# A nanobody against a DUF3783 domain from Deferribacter

A cysteine, flanked by a phenylalanine and a methionine, lies on a strand at the heart of this binding site, with helices on either side. The target is a DUF3783 domain-containing protein from Deferribacter, and the binder is a nanobody of 112 residues. Every structure and outcome described here is computed, not measured.

Target sequence: MSGKKVLACGLDGEQKDLLMDLCSQKGFDYIFAYRNQDDLLIKDILNGAGNFEKGDIHSEVLIMFAGAEQNEIIDFIESYKKVDLPKPLFCMVTEHNLNWSLKELLDHLVKEREEVKRYMQNRNNNK

Starting nanobody: EVQLVESGGGLVQAGGSLRLSCVASGISVEYSWLAWYRQPPGNERDWVATIYLDTIEYADSVKGRFTVSRDNAKNTLYLQMNSLEPEDTATYYCWDYQEAIWGQGTLVTVSS

A model of the two together, with the target as the first chain:
Amino acid sequence: MSGKKVLACGLDGEQKDLLMDLCSQKGFDYIFAYRNQDDLLIKDILNGAGNFEKGDIHSEVLIMFAGAEQNEIIDFIESYKKVDLPKPLFCMVTEHNLNWSLKELLDHLVKEREEVKRYMQNRNNNK
Amino acid sequence: EVQLVESGGGLVQAGGSLRLSCVASGISVEYSWLAWYRQPPGNERDWVATIYLDTIEYADSVKGRFTVSRDNAKNTLYLQMNSLEPEDTATYYCWDYQEAIWGQGTLVTVSS
């Protein structure tokens, strides 16, 4: 039973229970990461480094897919939307972001979201 | 509100080519995690290709025949389909992973 995992940040205790249930239904393993792991590399977190039950949760919600086929990711995301979970930053592992720290990953995703917002606003203003 | 609108489908003979378009609004194709999927008649949706950052991945069945590209100025994702086979007959959809939104689809029919 290997391969597909979800790395999640930003969920509280009830939300973690909901995600664990969804992962079980879809055959995914899961790892929850916390702010005290911000300096750890994604590849190390996925291999279990620094796995703490107690830690400050991130303000951003992350759902990161590792080792899943694209059909499995879409099925998971469609089911996730039906669960009472907050809207997350979705992403997947790449050969590049495996070597980023957790903080670098989250900062990158937040920056992308903000750049898209500015870009779309500027385009609307120019019309 | 995020919308994806596919176009460019039609009837084509085997060996032919088509280019599909997915025009996006409410997102930027440049920064988005997007895919092409297809649903053959009477079957479930099947993955075709995904683009994420600088990475493009293709299903084995379409590698070398299909190419994904972007036109950021038109906020449009393209699927160039060459050497089409009857097995490529399907409704083709674009999908945004972050917003979990499908377009309405465009039908491609490949005749022998």
């Amino acid at each position: 039973m290997s391969g597909k995992k979800v790395l999640a940040c930003g969920l509280d205790g009830e939300q973690k229970d909901l995600l664990m249930d969804l992962c079980s239904q879809k055959g995914f393993d899961y790892i929850f990461a916390y702010r005290n792991q911000d300096d750890l590399l994604i590849k190390d977190i996925l291999n279990g480094a620094g796995n703490f039950e107690k830690g400050d949760i991130h303000s951003e919600v992350l759902i990161m897919f590792a080792g899943a086929e694209q059909n499995e990711i879409i099925d998971f995301i469609e089911s996730y939307k039906k669960v009472d979970l907050p809207k997350p930053l979705f992403c997947m592992v790449t050969e590049h972001n495996l070597n980023w720290s957790l903080k670098e990953l989250l900062d990158h995703l937040v920056k992308e979201r903000e750049e898209v917002k500015r870009y779309m606003q500027n385009r609307n203003n120019n019309k | 509100e995020v919308q994806l609108v596919e176009s460019g489908g039609g009837l084509v003979q085997a060996g032919g080519s088509l280019r599909l378009s997915c025009v996006a609004s409410g997102i930027s194709v440049e920064y988005s995690w997007l895919a092409w999927y297809r649903q053959p008649p009477g079957n479930e949706r099947d993955w075709v290709a995904t683009i994420y950052l600088d990475t493009i991945e293709y299903a084995d069945s379409v590698k070398g025949r299909f190419t994904v590209s972007r036109d950021n100025a038109k906020n449009t994702l393209y699927l160039q389909m060459n050497s089409l086979e009857p097995e490529d007959t399907a409704t083709y959809y674009c999908w945004d992973y972050q917003e979990a939104i499908w377009g309405q689809g465009t039908l491609v029919t490949v005749s022998s």

Numbering runs sequentially along each chain and follows no antibody convention. The cysteine is target C91, between F90 and M92. One target helix presents Q70, I73, I74 and I77, while the opposite rim presents E112, E115, V116, Y119 and M120. Each candidate carries mutations in the binder and is compared with the template, the best design so far.

## The rim and the central strand

The first candidate carries I27T in CDR1, where the isoleucine only grazes target M120. It ranks higher and becomes the template. The threonine lies loosely against target V116, Y119 and M120. A smaller, more polar residue may suit this edge, although such light contacts do not really explain the gain.

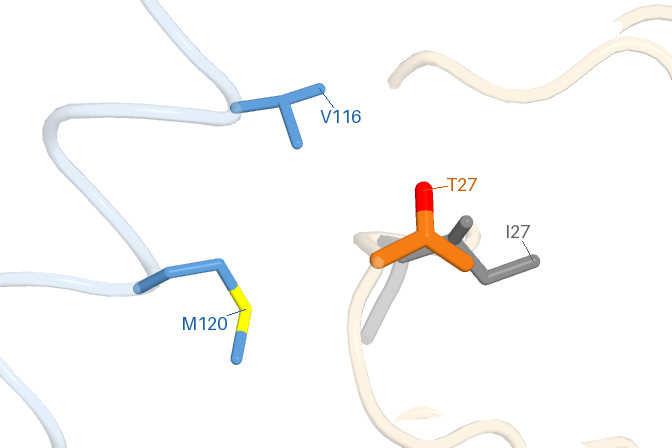
Binder mutation I27T near target V116 and M120, with the old side chain in gray, the new one in orange and target residues in blue. Dashes in these pictures mark polar contacts in a single prediction; a bond that most other predictions lack is treated as absent in the text.

The next candidate combines S28L, T55H and Y97F. Binder S28 rests on target Y119, T55 has no stable partner, and Y97 lies against target I73 and I77 while hydrogen bonding to Q70. The combination ranks higher, and all three mutations are carried forward. L28 spreads over target V116, Y119 and M120, H55 reaches M92 and T94, and F97 keeps the isoleucine contacts. Binder T50 now hydrogen bonds to target Q70. Broader packing is a plausible cause, but no single mutation can take the credit.

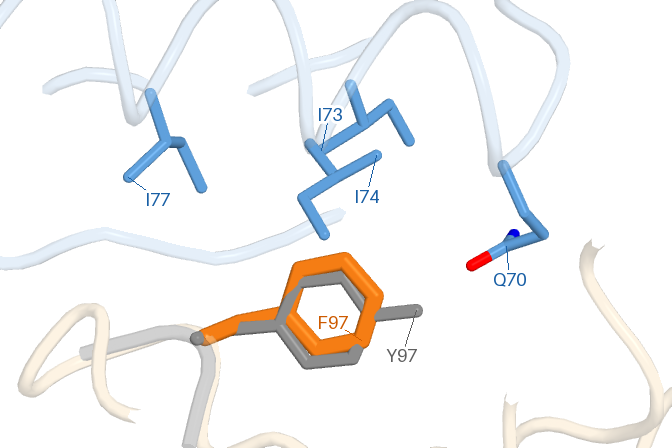
Y97F beside target Q70, I73, I74 and I77.

D54E lengthens an acidic CDR2 residue that has no lasting contact with the target. The ranking holds level, and the template is unchanged. The glutamate just brushes target H96, probably too lightly to matter.

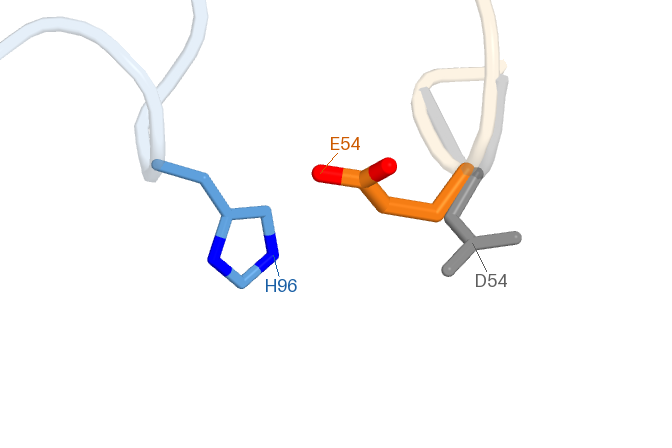
D54E near target H96.

W33L replaces a CDR1 tryptophan that lies against target F65, I73, F90, C91 and M92. This candidate ranks lower. Leucine retains only C91 and M92, and binder Y52 and H55 each lose some packing. A new hydrogen bond from binder Y52 to target E112 does not compensate. Leucine is hydrophobic, but it seems too small to span the distance from strand to helix.

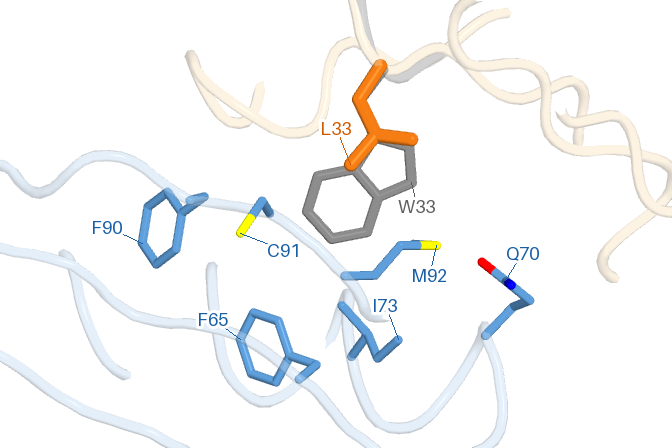
W33L among target F65, I73, F90, C91 and M92.

W33V puts a short, branched side chain in place of the same tryptophan, which bridges the target strand and I73. The result ranks far lower. Valine scarcely reaches target M92, and binder Q98 also loses its packing against target F90. From tryptophan to leucine to valine, the ranking falls with size, which suggests that this hollow needs filling. W33 stays.

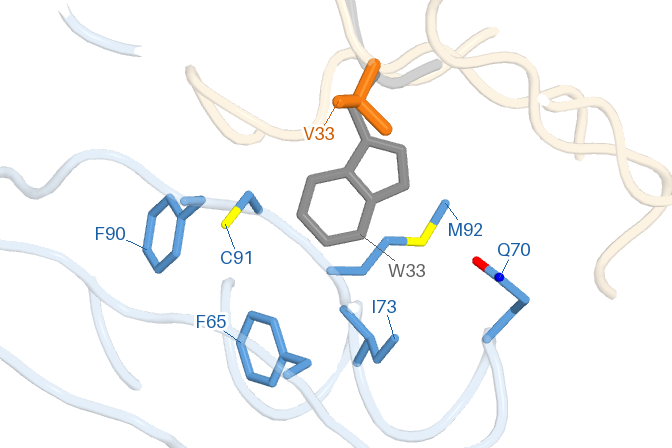
W33V with target F65, I73, F90, C91 and M92.

## The isoleucine helix and the surrounding loops

In CDR3, W95L exchanges a tryptophan that covers target I74, I77 and E78. The candidate ranks higher and takes over as the template. Leucine touches only I74, and binder Y37, A100 and W102 give up some packing. However, binder W33 now reaches target I77, F97 reaches I74, and the backbone of E99 hydrogen bonds to K81. The smaller residue may let these aromatic neighbors settle against the helix. A side chain that touches more of the target is therefore not always preferable.

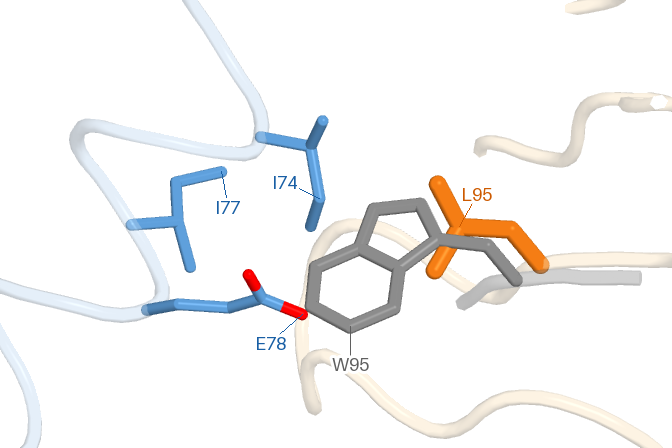
W95L against target I74, I77 and E78.

Y31G, W33E and Y52D are made together. Binder Y31 lies along target E112, E115 and V116, W33 fills the central hollow, and Y52 covers C91, M92 and T94. This candidate ranks far lower, and no reliable bound arrangement emerges, so its contacts cannot be described. Removing three rings and bringing negative charge to a largely nonpolar surface is probably too costly, though the individual effects cannot be separated.

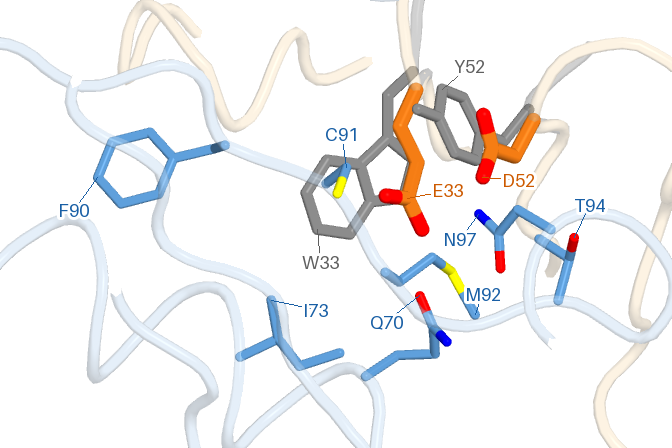
W33E and Y52D, superimposed on the template's pose, near target I73, F90, C91, M92 and T94.

Another candidate joins H55S with two reversions, L95W and F97Y. In the template, H55 sits on target M92 and T94 and hydrogen bonds to E95, L95 touches I74, and F97 lies across I73, I74 and I77. The set ranks lower. Serine finds no steady partner, while W95 and Y97 resume their original contacts. Binder W33 loses target I77, and T50 loses its hydrogen bond to Q70. The result agrees with the earlier preference for leucine at 95, but the other mutations may contribute.

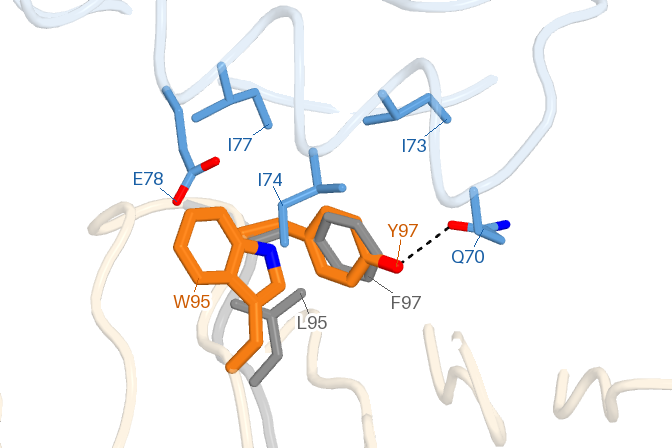
F97Y and L95W along target Q70, I73, I74, I77 and E78.

G26V, L28R and Y31L all alter CDR1. Binder G26 skims target V116 and M120, L28 covers V116, Y119 and M120, and Y31 rests on E112, E115 and V116. The candidate ranks about the same and is not adopted. V26 skims M120, R28 keeps only Y119, and L31 keeps E115 and V116, while binder N75 picks up target Y119. The rim appears tolerant, although gains and losses could be canceling.

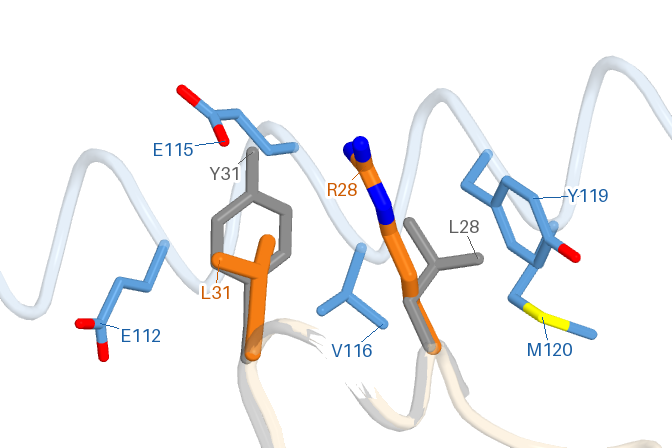
Y31L and L28R beside target E112, E115, V116, Y119 and M120.

L28W by itself enlarges the residue lying on target V116, Y119 and M120. Again the ranking is essentially unchanged, and leucine remains. The tryptophan contacts Y119 alone, and binder L53 gains packing against target E112. Broad coverage of the rim from position 28 does not seem to be required.

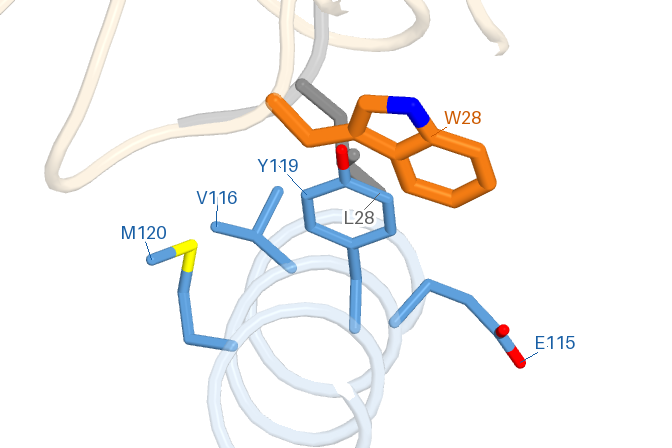
L28W near target V116, Y119 and M120.

The following candidate brings together Y31N, Y52E and F97W, replacing the rings that rest on the target's E112 helix, central strand and isoleucines, respectively. It ranks lower. N31 touches target E112 and hydrogen bonds to E115, but E52 loses the strand contacts and sits close to the like charge of E112. W97 lies on target Q70, I73 and I74 without I77, and binder W33 loses F65. Charge repulsion and disturbed packing are both possible causes.

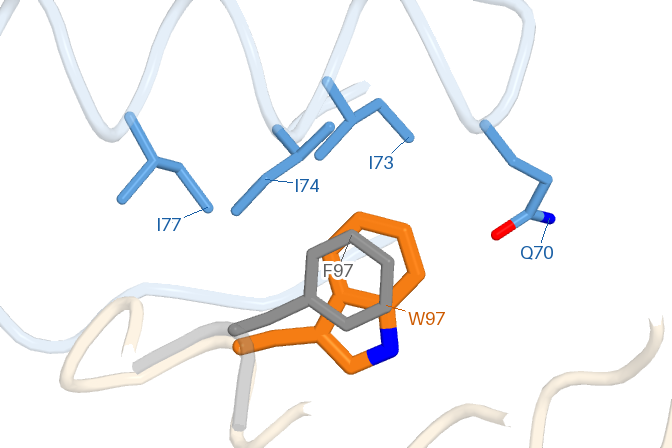
F97W against target Q70, I73, I74 and I77.

## CDR3 against the helix and strand

L95V shortens the side chain that rests on target I74. This candidate ranks level with the template, which keeps its leucine. Valine makes only slight contact with I74, and binder E57 loses a hydrogen bond to target Q70. As with W95L, the inference is that leaving room at this position matters more than direct packing.

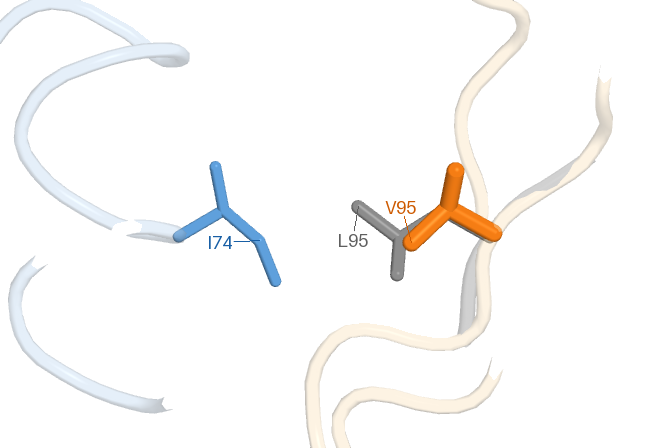
L95V beside target I74.

F97R substitutes a charged side chain for the ring on target I73, I74 and I77. It ranks far lower. The arginine leaves the isoleucines for target Q70, hydrogen bonding to both its side chain and its backbone, and binder Q98 loses its bond to the backbone of target P88. The new polar contacts apparently cannot pay for uncovering the hydrophobic face of the helix.

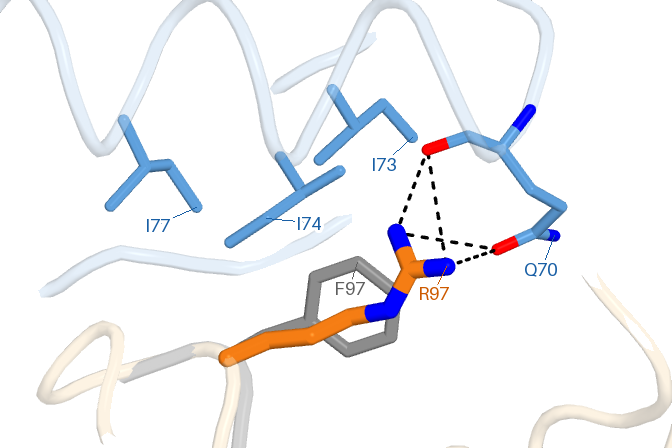
F97R with target Q70, I73, I74 and I77.

L95F, F97N and Q98Y change CDR3 together. Binder L95 and F97 cover the target's isoleucines, while Q98 rests on F90 and hydrogen bonds to the backbone of P88 and F90. The combination ranks far lower. F95 still touches I74, but N97 retains only I77, and Y98 touches F90 without the backbone bonds. Lost hydrophobic cover and lost hydrogen bonds could each be responsible, as could the renewed bulk at 95.

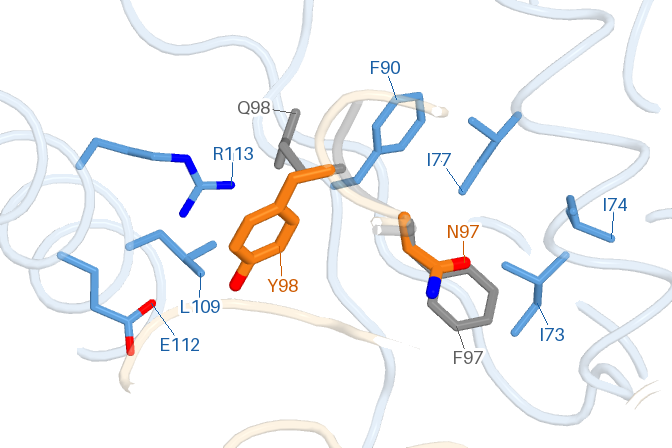
Q98Y and F97N near target I73, I74, I77 and F90.

## CDR2 and the neighboring helix face

Y52F removes the hydroxyl from the ring that lies on target C91, M92 and T94. The ranking shows no real change, and tyrosine stays in the template. Phenylalanine makes the same contacts, so the hydroxyl probably contributes little.

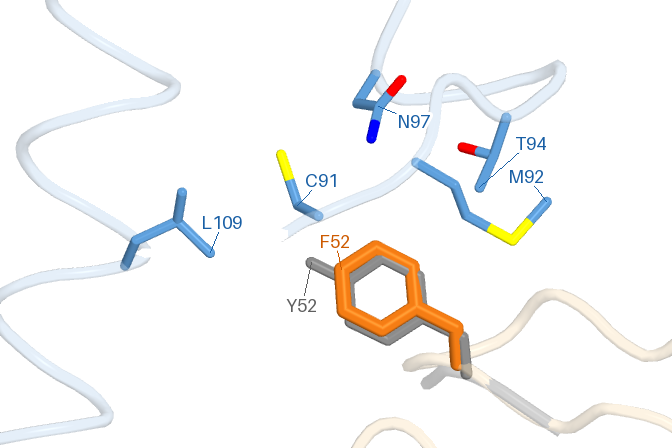
Y52F over target C91, M92 and T94.

T50K replaces a small CDR2 residue that touches target Q70 and hydrogen bonds to it. This candidate ranks lower. Lysine preserves both interactions and adds target M92, but binder W33 loses its contact with I77. A long, charged side chain may crowd the tryptophan or be costly to bury beside it.

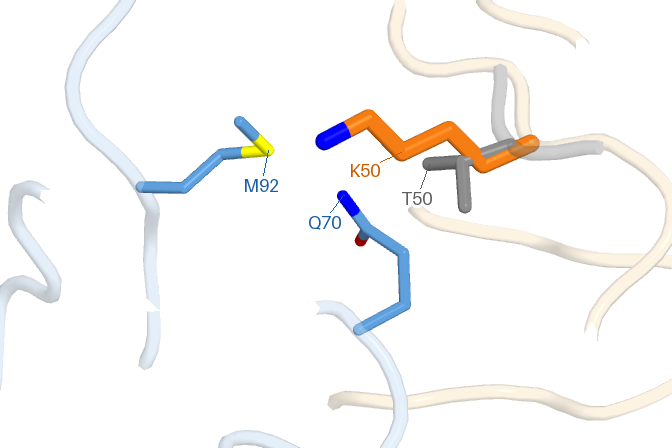
T50K beside target Q70 and M92.

Y52Q offers a neutral amide in place of the ring on target C91, M92 and T94. It ranks about even with the template and is not carried forward. Glutamine lies against M92 and hydrogen bonds to its backbone. Binder H55 loses target M92, while L53 gains H108. The backbone bond may offset the reduced packing, so a ring is not essential here.

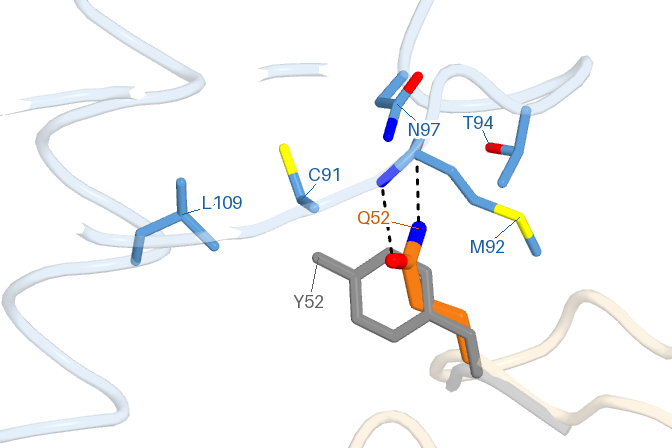
Y52Q near target C91, M92 and T94.

F97I puts a branched aliphatic residue where the phenylalanine spans target I73, I74 and I77. The candidate ranks lower. The new isoleucine only grazes those residues and Q70, and binder H55 loses its hydrogen bond to target E95. Hydrophobicity alone seems insufficient, and the reach and flat face of the phenyl ring probably matter too.

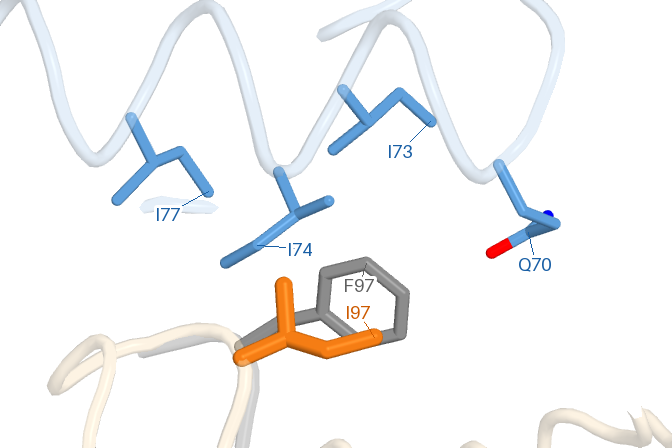
F97I along target Q70, I73, I74 and I77.

L28K, L95Y and F97N are then combined. Binder L28 covers target V116, Y119 and M120, L95 touches I74, and F97 spans the isoleucines. This set ranks far lower. K28 keeps V116 and Y119, and Y95 keeps I74, but N97 makes only faint contact with target I73, I77 and F90. Losing F97 is a likely contributor, given the single mutations there, although a ring at 95 may add to the cost.

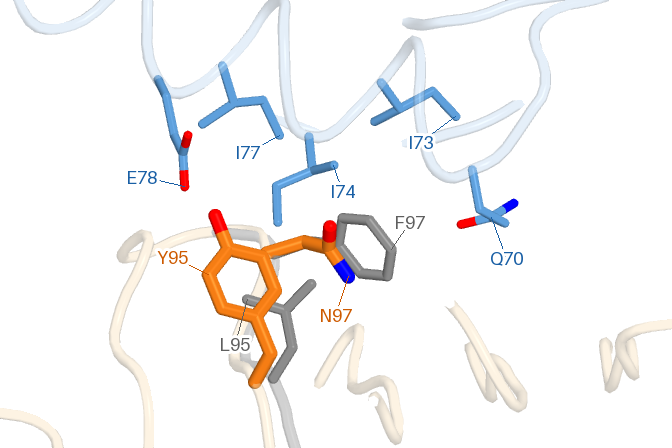
F97N and L95Y beside target Q70, I73, I74, I77 and E78.

## The complete interface

The best design is the template established by W95L, which also carries I27T, S28L, T55H and Y97F. It ranks far higher than the starting nanobody, and its interface is predicted with confidence.

Final nanobody: EVQLVESGGGLVQAGGSLRLSCVASGTLVEYSWLAWYRQPPGNERDWVATIYLDHIEYADSVKGRFTVSRDNAKNTLYLQMNSLEPEDTATYYCLDFQEAIWGQGTLVTVSS

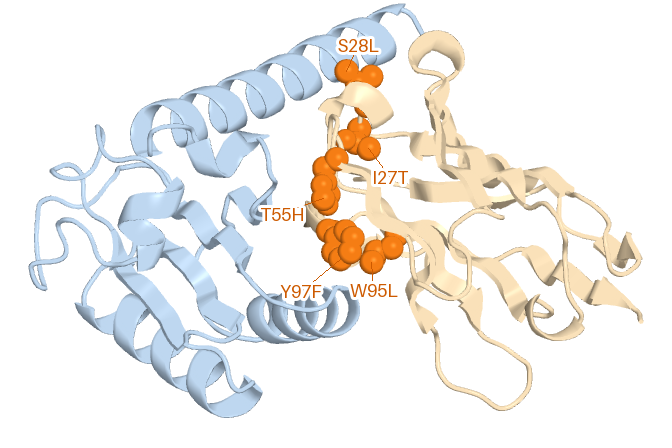
The whole final complex, with the target in pale blue, the binder in pale orange and side chains that differ from the start as orange spheres.

The predictions favor a binder built around two aromatic residues. Position 33 needs a large side chain, with tryptophan reaching target F65, I73, I77, F90, C91 and M92. Position 97 does best with phenylalanine lying across target I73, I74 and I77. Beside them, position 95 favors a modest aliphatic residue, leucine or valine, over tryptophan.

Polar contacts surround this core. Binder Y37, T50 and E57 hydrogen bond to target Q70, H55 to E95, Q98 to the strand's backbone and W102 to E78, while E99 forms a salt bridge with K87. Most of these are not tested individually, but threonine is preferred to lysine at 50. Position 52 accepts tyrosine, phenylalanine or glutamine, and the CDR1 rim tolerates varied side chains, with threonine favored over isoleucine at 27.

For predicted binding, the changes to avoid are shrinking W33, trading F97 for a charged or smaller residue, and adding a long, charged side chain at 50. Acidic residues at 52, near target E112, are also suspect, though they appear only in combinations.